The target is a BTB domain-containing protein from the beetle group Cucujiformia, and the sequence shown may be a single domain of it. The binder is a nanobody, numbered sequentially along its chain rather than by an antibody scheme. All structures and effects described here are predictions, with no binding measurements behind them.

Target sequence: MSGCDFPSVVELNIGGVLYTTSLKTLTSHPDSQLHAIFTGREPITQDAKGRYFLDRDGVLFRYVLDFLRDGTVVLPECFRERERLRREAEKYLLPGLVEAISSESRSRGPGSITVGVKNQIKN

Starting nanobody: QVQLVESGGGLVRTGGSLRLSCAASGSDVLIIAAKWYRQAPGLQREWIATIFLDGGVEYASSVEGRFTGSRENEETVYLYLNNLEPEDTAVYYCEVTLLNYPNTYWGQGTQVTVSS

Predicted complex (target, then binder):
């Protein structure tokens, strides 16, 4: 149950889509599934090239990473995969992202829809 | 306020079965995931299963095939312990992630004792 075995820059294989990100980003949300994995509390498989593998949708993972990095996510206009992204957020145990996607169904802007209750940090 | 209660532990002989229950109560509770852990005396807490909102379950290899997780409803999950061995003796804990709450919640645990 130790996180000391992970490098500070982590190579991921998410359903065949490759990502590189920091261990700090992956562990930024203490109650998330990624925190449990990358602090050594739960197991993770590696692919043949040693990348940490998750059998999940790799294309949608970009939005999960955006949320981990920024605390918010911006979805494209006419984003048709909102429910699929919600399921990914649930699997990663990110209720903040789940809520952000739900409140985005009440969107307020042309072009880009601002997601998340924290897009106004000081207000 | 949220309360989380584990129950269903007890004393059982080798080869027996138990059903553990993890129930959250409070305003607008919805379990996104319930994780089961166990801790035997003098050992570190071991993750054994995660039950997700969609009813999917992931298991540790140590219990796969013998333990079965299921979701009863938005507030309650079960862990069925089958073919129990003395090595399964531990306090079993449930940690839940709730949609409308920022933190996870733990119960006080339920004792499972497997006699030979």
């Amino acid at each position: 149950m130790s996180g000391c075995d992970f490098p500070s820059v982590v190579e991921l294989n998410i359903g065949g889509v490759l990502y590189t990100t920091s261990l700090k980003t992956l562990t930024s949300h203490p109650d998330s599934q990624l925190h449990a994995i990358f602090t050594g509390r739960e197991p993770i498989t590696q692919d043949a090239k040693g990348r940490y593998f998750l059998d999940r949708d790799g294309v949608l993972f970009r939005y999960v990473l955006d949320f981990l990095r920024d605390g918010t996510v911006v979805l494209p206009e006419c984003f048709r995969e909102r429910e699929r992204l919600r399921r990914e957020a649930e699997k990663y145990l990110l209720p903040g992202l789940v809520e952000a996607i739900s409140s985005e169904s009440r969107s307020r802007g042309p072009g880009s829809i601002t997601v998340g209750v924290k897009n106004q940090i000081k207000n | 306020q949220v309360q989380l209660v584990e129950s269903g532990g007890g004393l059982v002989r080798t080869g027996g079965s138990l059903r553990l229950s993890c129930a959250a109560s409070g305003s607008d509770v919805l379990i996104i995931a319930a994780k089961w852990y166990r801790q035997a005396p003098g050992l570190q807490r071991e993750w054994i299963a995660t039950i997700f909102l969609d009813g999917g379950v992931e298991y540790a290899s140590s219990v796969e095939g013998r333990f079965t997780g299921s979701r009863e409803n938005e507030e309650t999950v079960y862990l069925y312990l089958n073919n129990l061995e003395p090595e399964d003796t531990a306090v079993y804990y449930c940690e839940v992630t709730l949609l409308n709450y920022p933190n996870t919640y733990w119960g006080q645990g339920t004792q499972v004792t497997v006699s030979s």

The site on the target combines helical residues (Q33, A36, I37, E90, K91, P95, V98) with loop residues (D31, R41, E42, P43, L93). In the starting model, binder I32, A33, T97 and L99 cover the nonpolar patch of target L93, P95 and V98. Binder K35 pairs with target E42, and binder D54 with target K91. Each step applies replacements to the baseline, the best design up to that point.

## Step 1: positions 53 and 104

The complex between the target and the L53→G/T104→N variant is predicted to be much tighter than the starting one. In CDR2, L53 packs against target E90, whereas glycine makes no steady contact. In CDR3, T104 only rests against target D31, whereas N104 adds hydrogen bonds, one through its own backbone and one to that of D31. These bonds plausibly anchor the loop, although the two replacements are not tested separately. Both enter the baseline.

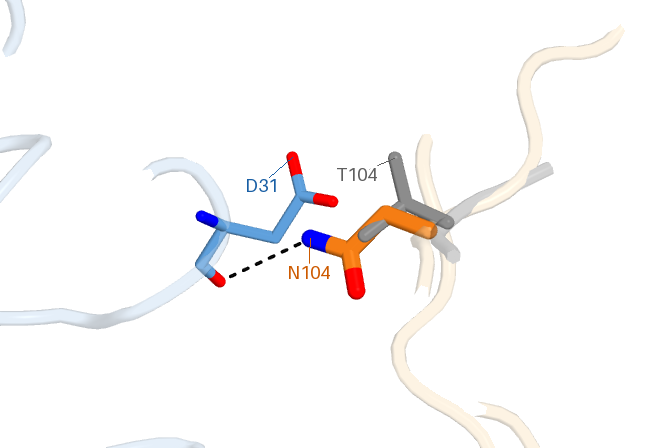
T104→N beside target D31, with the old side chain gray, the new one orange and target residues blue. Throughout, dashed lines are the polar contacts of just the one model drawn; the text goes by what most predictions agree on, which may be fewer bonds.

## Step 2: positions 33, 97 and 103

With A33→S/T97→S/N103→E, the predicted hold on the target loosens greatly. In the baseline, binder A33 (CDR1) lies against target L93, T97 (CDR3) against target L93 and P95, and N103 (CDR3) grazes target D31. The variant cannot be placed reliably, so its contacts are unknown. Greater polarity at the nonpolar patch and an acid near D31 are both possible causes. The baseline is kept.

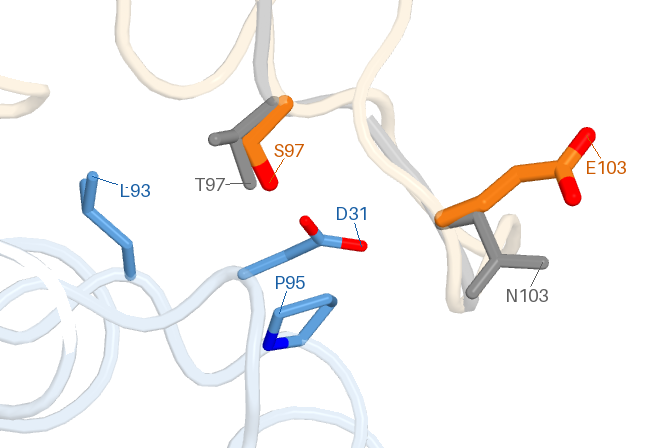
T97→S and N103→E laid onto the baseline pose, with target D31, L93 and P95.

## Step 3: positions 52 and 103

If the binder undergoes F52→Y/N103→G, its complex is expected to form far less readily. The CDR2 tyrosine keeps the phenylalanine's contact with target K91 and also reaches target L93. G103 makes a backbone hydrogen bond to target D31, but binder N104 loses its own. Either the added hydroxyl or a more flexible CDR3 may be responsible, and neither replacement is retained.

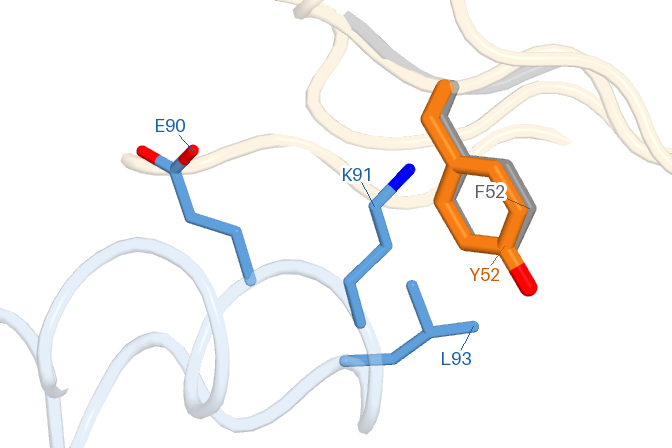
F52→Y with target E90, K91 and L93.

## Step 4: positions 95, 97 and 104

The E95→T/T97→I/N104→T variant is predicted to bind much less tightly than the baseline. Binder E95 in CDR3, though close to the like-charged target D31, forms a salt bridge with target R41; threonine has no steady partner. I97 touches target D31 and L93 but leaves P95, and T104 still hydrogen-bonds to D31, though no longer to its backbone. The pose shifts, bringing binder Y37 onto target E42 and taking binder L99 off target V98. No single cause can be assigned, and the baseline stands.

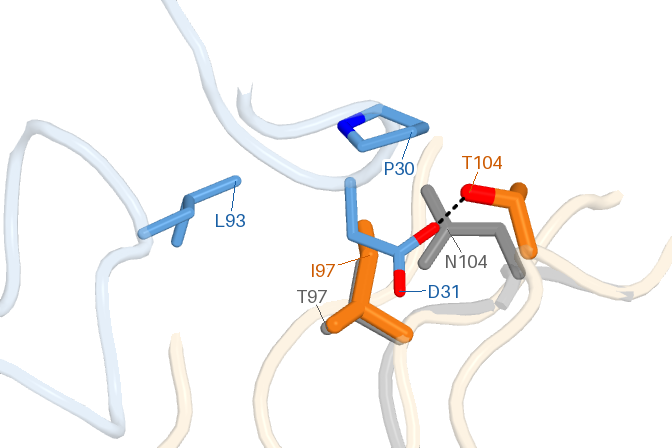
T97→I and N104→T with target P30, D31 and L93, the old binder laid onto the new pose.

## Step 5: positions 52 and 103

With F52→S/N103→G, the modelled hold weakens sharply. Serine cannot replace the broad ring that lies against target K91, and no dependable pose emerges. Because N103→G is also present in step 3, the glycine remains an equally possible cause. The variant is dropped.

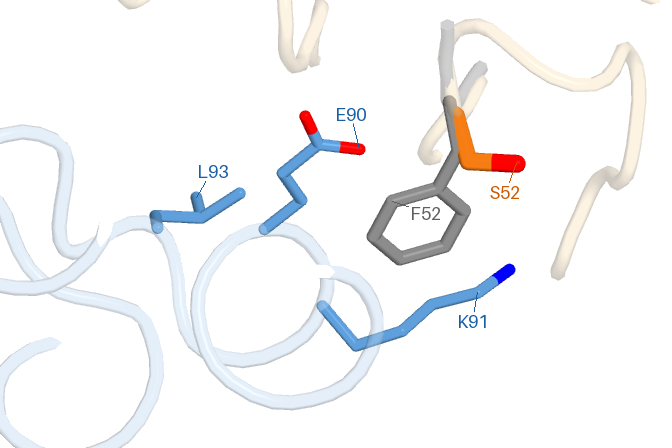
F52→S laid onto the baseline pose, with target E90, K91 and L93.

## Step 6: position 35

After K35→L, the complex is expected to form much less readily. Binder K35 in CDR1 hydrogen-bonds to target Q33 and forms a salt bridge with target E42 while packing against it. Leucine can make neither polar interaction, and the variant has no trustworthy placement. This lone replacement suggests that the site needs a charged hydrogen-bond donor here, and K35 stays.

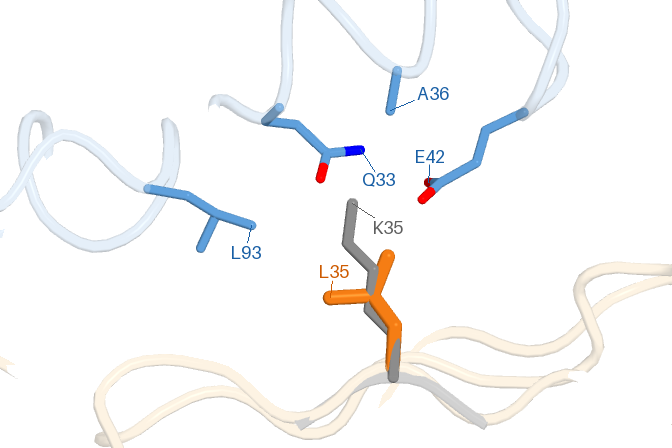
K35→L laid onto the baseline pose, with target Q33, A36, E42 and L93.

## Step 7: positions 33, 52 and 104

The complex with the A33→T/F52→Y/N104→T variant is computed to be far weaker than that of the baseline. The replacements enlarge the residue against target L93, add a hydroxyl near target K91 and remove the amide at target D31. The pose is too uncertain to show which matters, and none is carried forward.

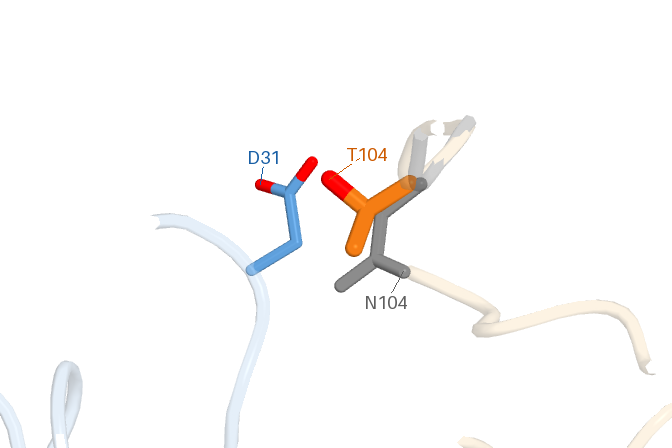
N104→T laid onto the baseline pose, beside target D31.

## Step 8: positions 32 and 52

With I32→M/F52→L, the predicted hold slackens markedly. Binder I32 in CDR1 touches target E90, and methionine extends this to target L93 and P95. L52 still meets target K91. The contacts do not explain the loss, although a branched side chain and a flat ring may fit better than their replacements. The baseline is unchanged.

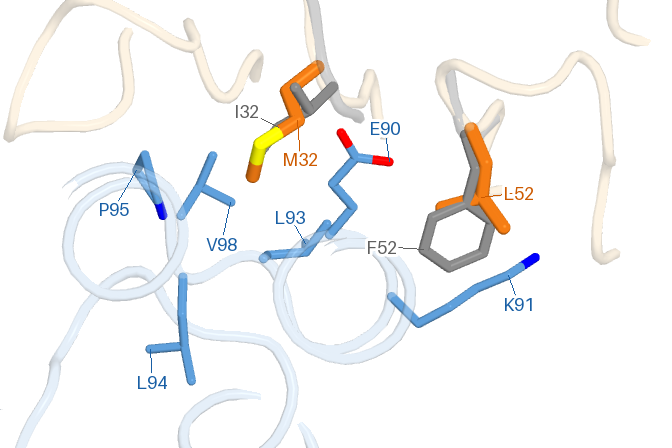
I32→M and F52→L with target E90, K91, L93, L94, P95 and V98.

## Step 9: position 97

If the binder undergoes T97→S, its complex is predicted to form far less readily. Threonine sits against target L93 and P95, whereas the serine variant yields no reliable pose. The two differ by one methyl group, which probably supplies close nonpolar packing. This replacement alone could account for step 2, and T97 is kept.

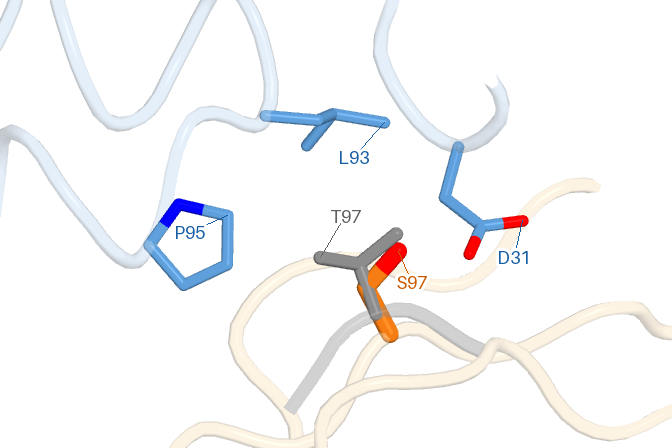
T97→S laid onto the baseline pose, with target D31, L93 and P95.

## Step 10: position 56

The G56→D variant is predicted to bind more tightly than the baseline. Binder G56 in CDR2 has no steady contact, whereas aspartate forms a salt bridge with target K91, already the partner of binder D54. A second carboxylate at this lysine is the likely source of the gain. D56 joins the baseline.

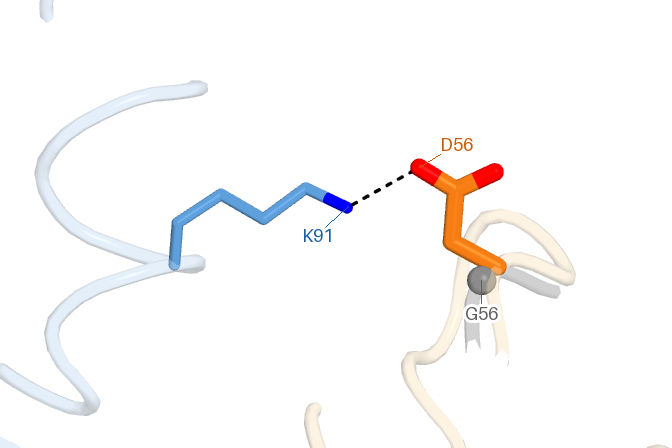
G56→D beside target K91.

## Step 11: positions 55 and 58

With G55→D/E58→R, the modelled hold is essentially unchanged. Neither CDR2 position makes a steady contact with the target before or after replacement, which is consistent with a neutral result. The pair is not adopted.

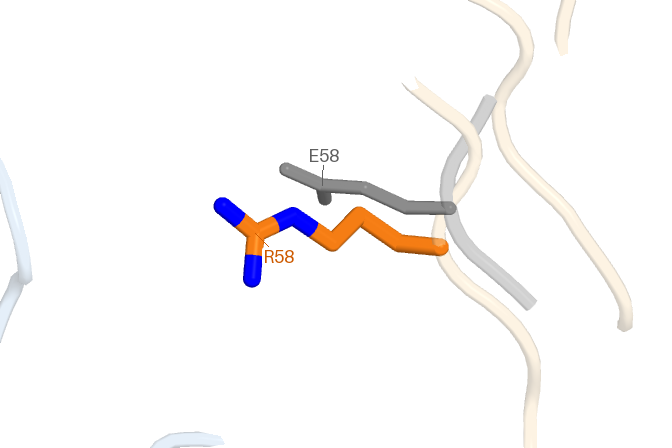
E58→R, with no target residue close enough to be drawn.

## Step 12: positions 33, 58 and 101

After A33→G/E58→R/Y101→R, the complex is expected to form more readily. R58 now makes a salt bridge with target E42 and a hydrogen bond to the backbone of target P43. G33 only grazes target L93, and R101 in CDR3 brushes target P95 as lightly as the tyrosine does. Binder W47 and T50 gain hydrogen bonds to E42, binder I32 gains contact with L93, and binder K35 keeps its salt bridge but stops packing against E42.

Since R58 finds no partner in step 11, its effect appears to depend on context, perhaps on a closer approach allowed by G33. All three replacements are carried forward, with the credit unresolved.

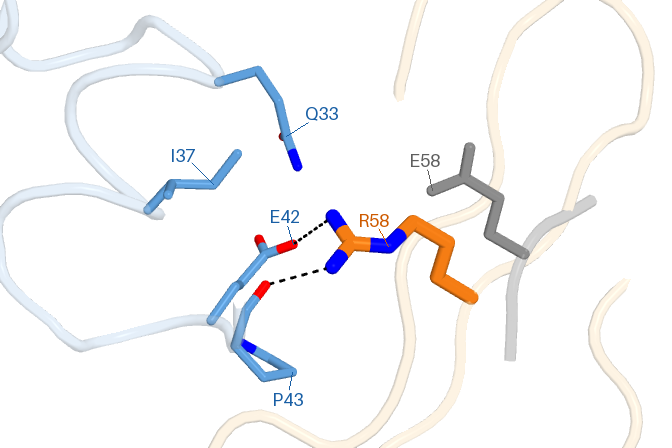
E58→R with target Q33, I37, E42 and P43.

## Step 13: position 104

The complex with the N104→E variant is predicted to be much looser than that of the baseline. Glutamate keeps the packing and its own backbone hydrogen bond to target D31, but loses the bond to the D31 backbone and brings like charges together. Binder E95 also loses its salt bridge with target R41. A neutral amide appears to suit this acidic spot better, and N104 remains.

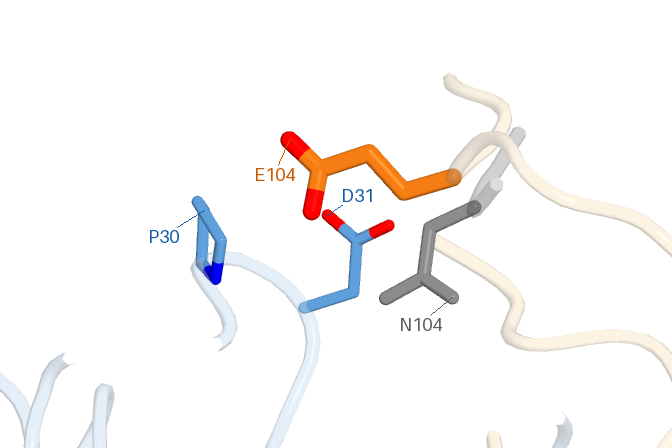
N104→E with target P30 and D31.

## Step 14: position 103

With N103→H, the computed hold stays about the same. Both side chains make only glancing contact with target D31, so little is gained or lost. The baseline keeps N103.

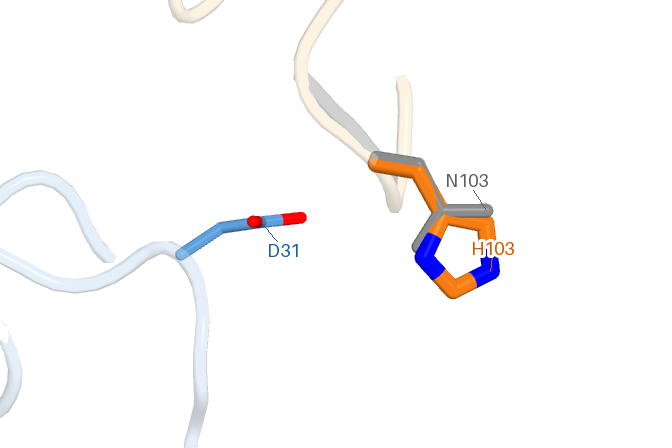
N103→H beside target D31.

## Step 15: position 32

If the binder undergoes I32→F, its complex is expected to form much less readily. The ring retains contact with target E90, L93 and P95, adds target L94 and V98, and is accompanied by a backbone hydrogen bond between binder G53 and E90. However, binder L99 leaves V98, binder N104 loses its backbone bond to target D31, and binder D54 nears the like-charged E90. The extra bulk appears to displace the neighbouring loops, and I32 is retained.

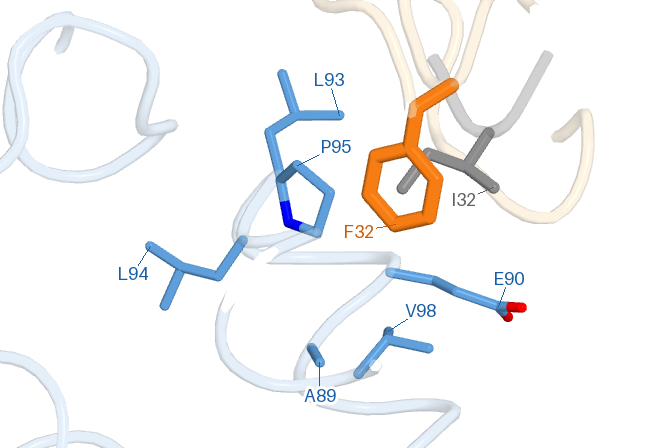
I32→F with target A89, E90, L93, L94, P95 and V98.

## Step 16: positions 52 and 54

The F52→D/D54→N variant is predicted to bind far less tightly than the baseline. Binder F52 here packs against target Q33, K91 and L93, and binder D54 pairs with K91. The replacements put a charge in place of the ring and neutralize the acid, and no credible pose results. Either could be responsible, and neither is kept.

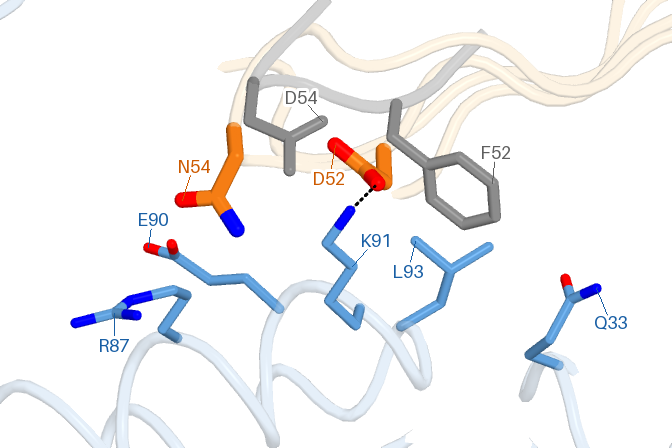
F52→D and D54→N laid onto the baseline pose, with target Q33, R87, E90, K91 and L93.

## What the predictions favor

The best design is that of step 12, carrying A33→G/L53→G/G56→D/E58→R/Y101→R/T104→N. Its interface is modelled with confidence, and it is predicted to bind far more tightly than the starting nanobody.

Final nanobody: QVQLVESGGGLVRTGGSLRLSCAASGSDVLIIGAKWYRQAPGLQREWIATIFGDGDVRYASSVEGRFTGSRENEETVYLYLNNLEPEDTAVYYCEVTLLNRPNNYWGQGTQVTVSS

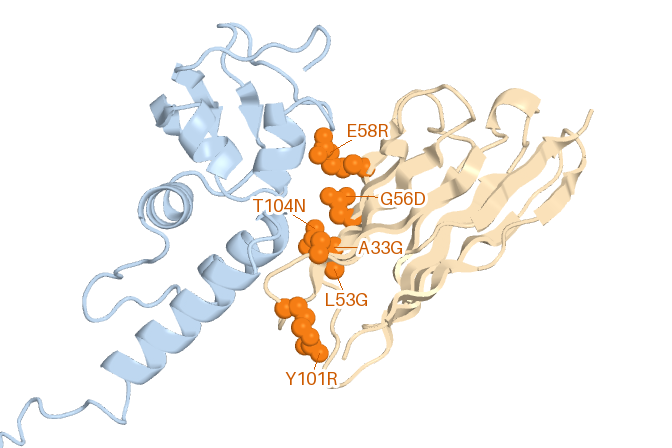
The final complex, with the target pale blue, the binder pale orange and side chains that differ from the start as orange spheres.

The predictions favor complementary charges around a closely fitted nonpolar patch. Target E42 takes basic side chains at binder positions 35 and 58, supported by hydrogen bonds from binder W47 and T50. Target K91 takes acids at binder positions 54 and 56, and target R41 pairs with binder E95 and hydrogen-bonds to binder Y37. Target D31 is best met by a neutral asparagine at binder position 104.

Target L93, P95 and V98 are covered by binder I32, T97 and L99, with F52 alongside. Every variant that replaces F52 fares much worse, although each also carries another change. The replacements most clearly to avoid in the binder are a nonpolar leucine at 35, an acid at 104, a bulky ring at 32 and loss of the methyl group at 97. Additional contacts are not favored when they come at the expense of these anchors.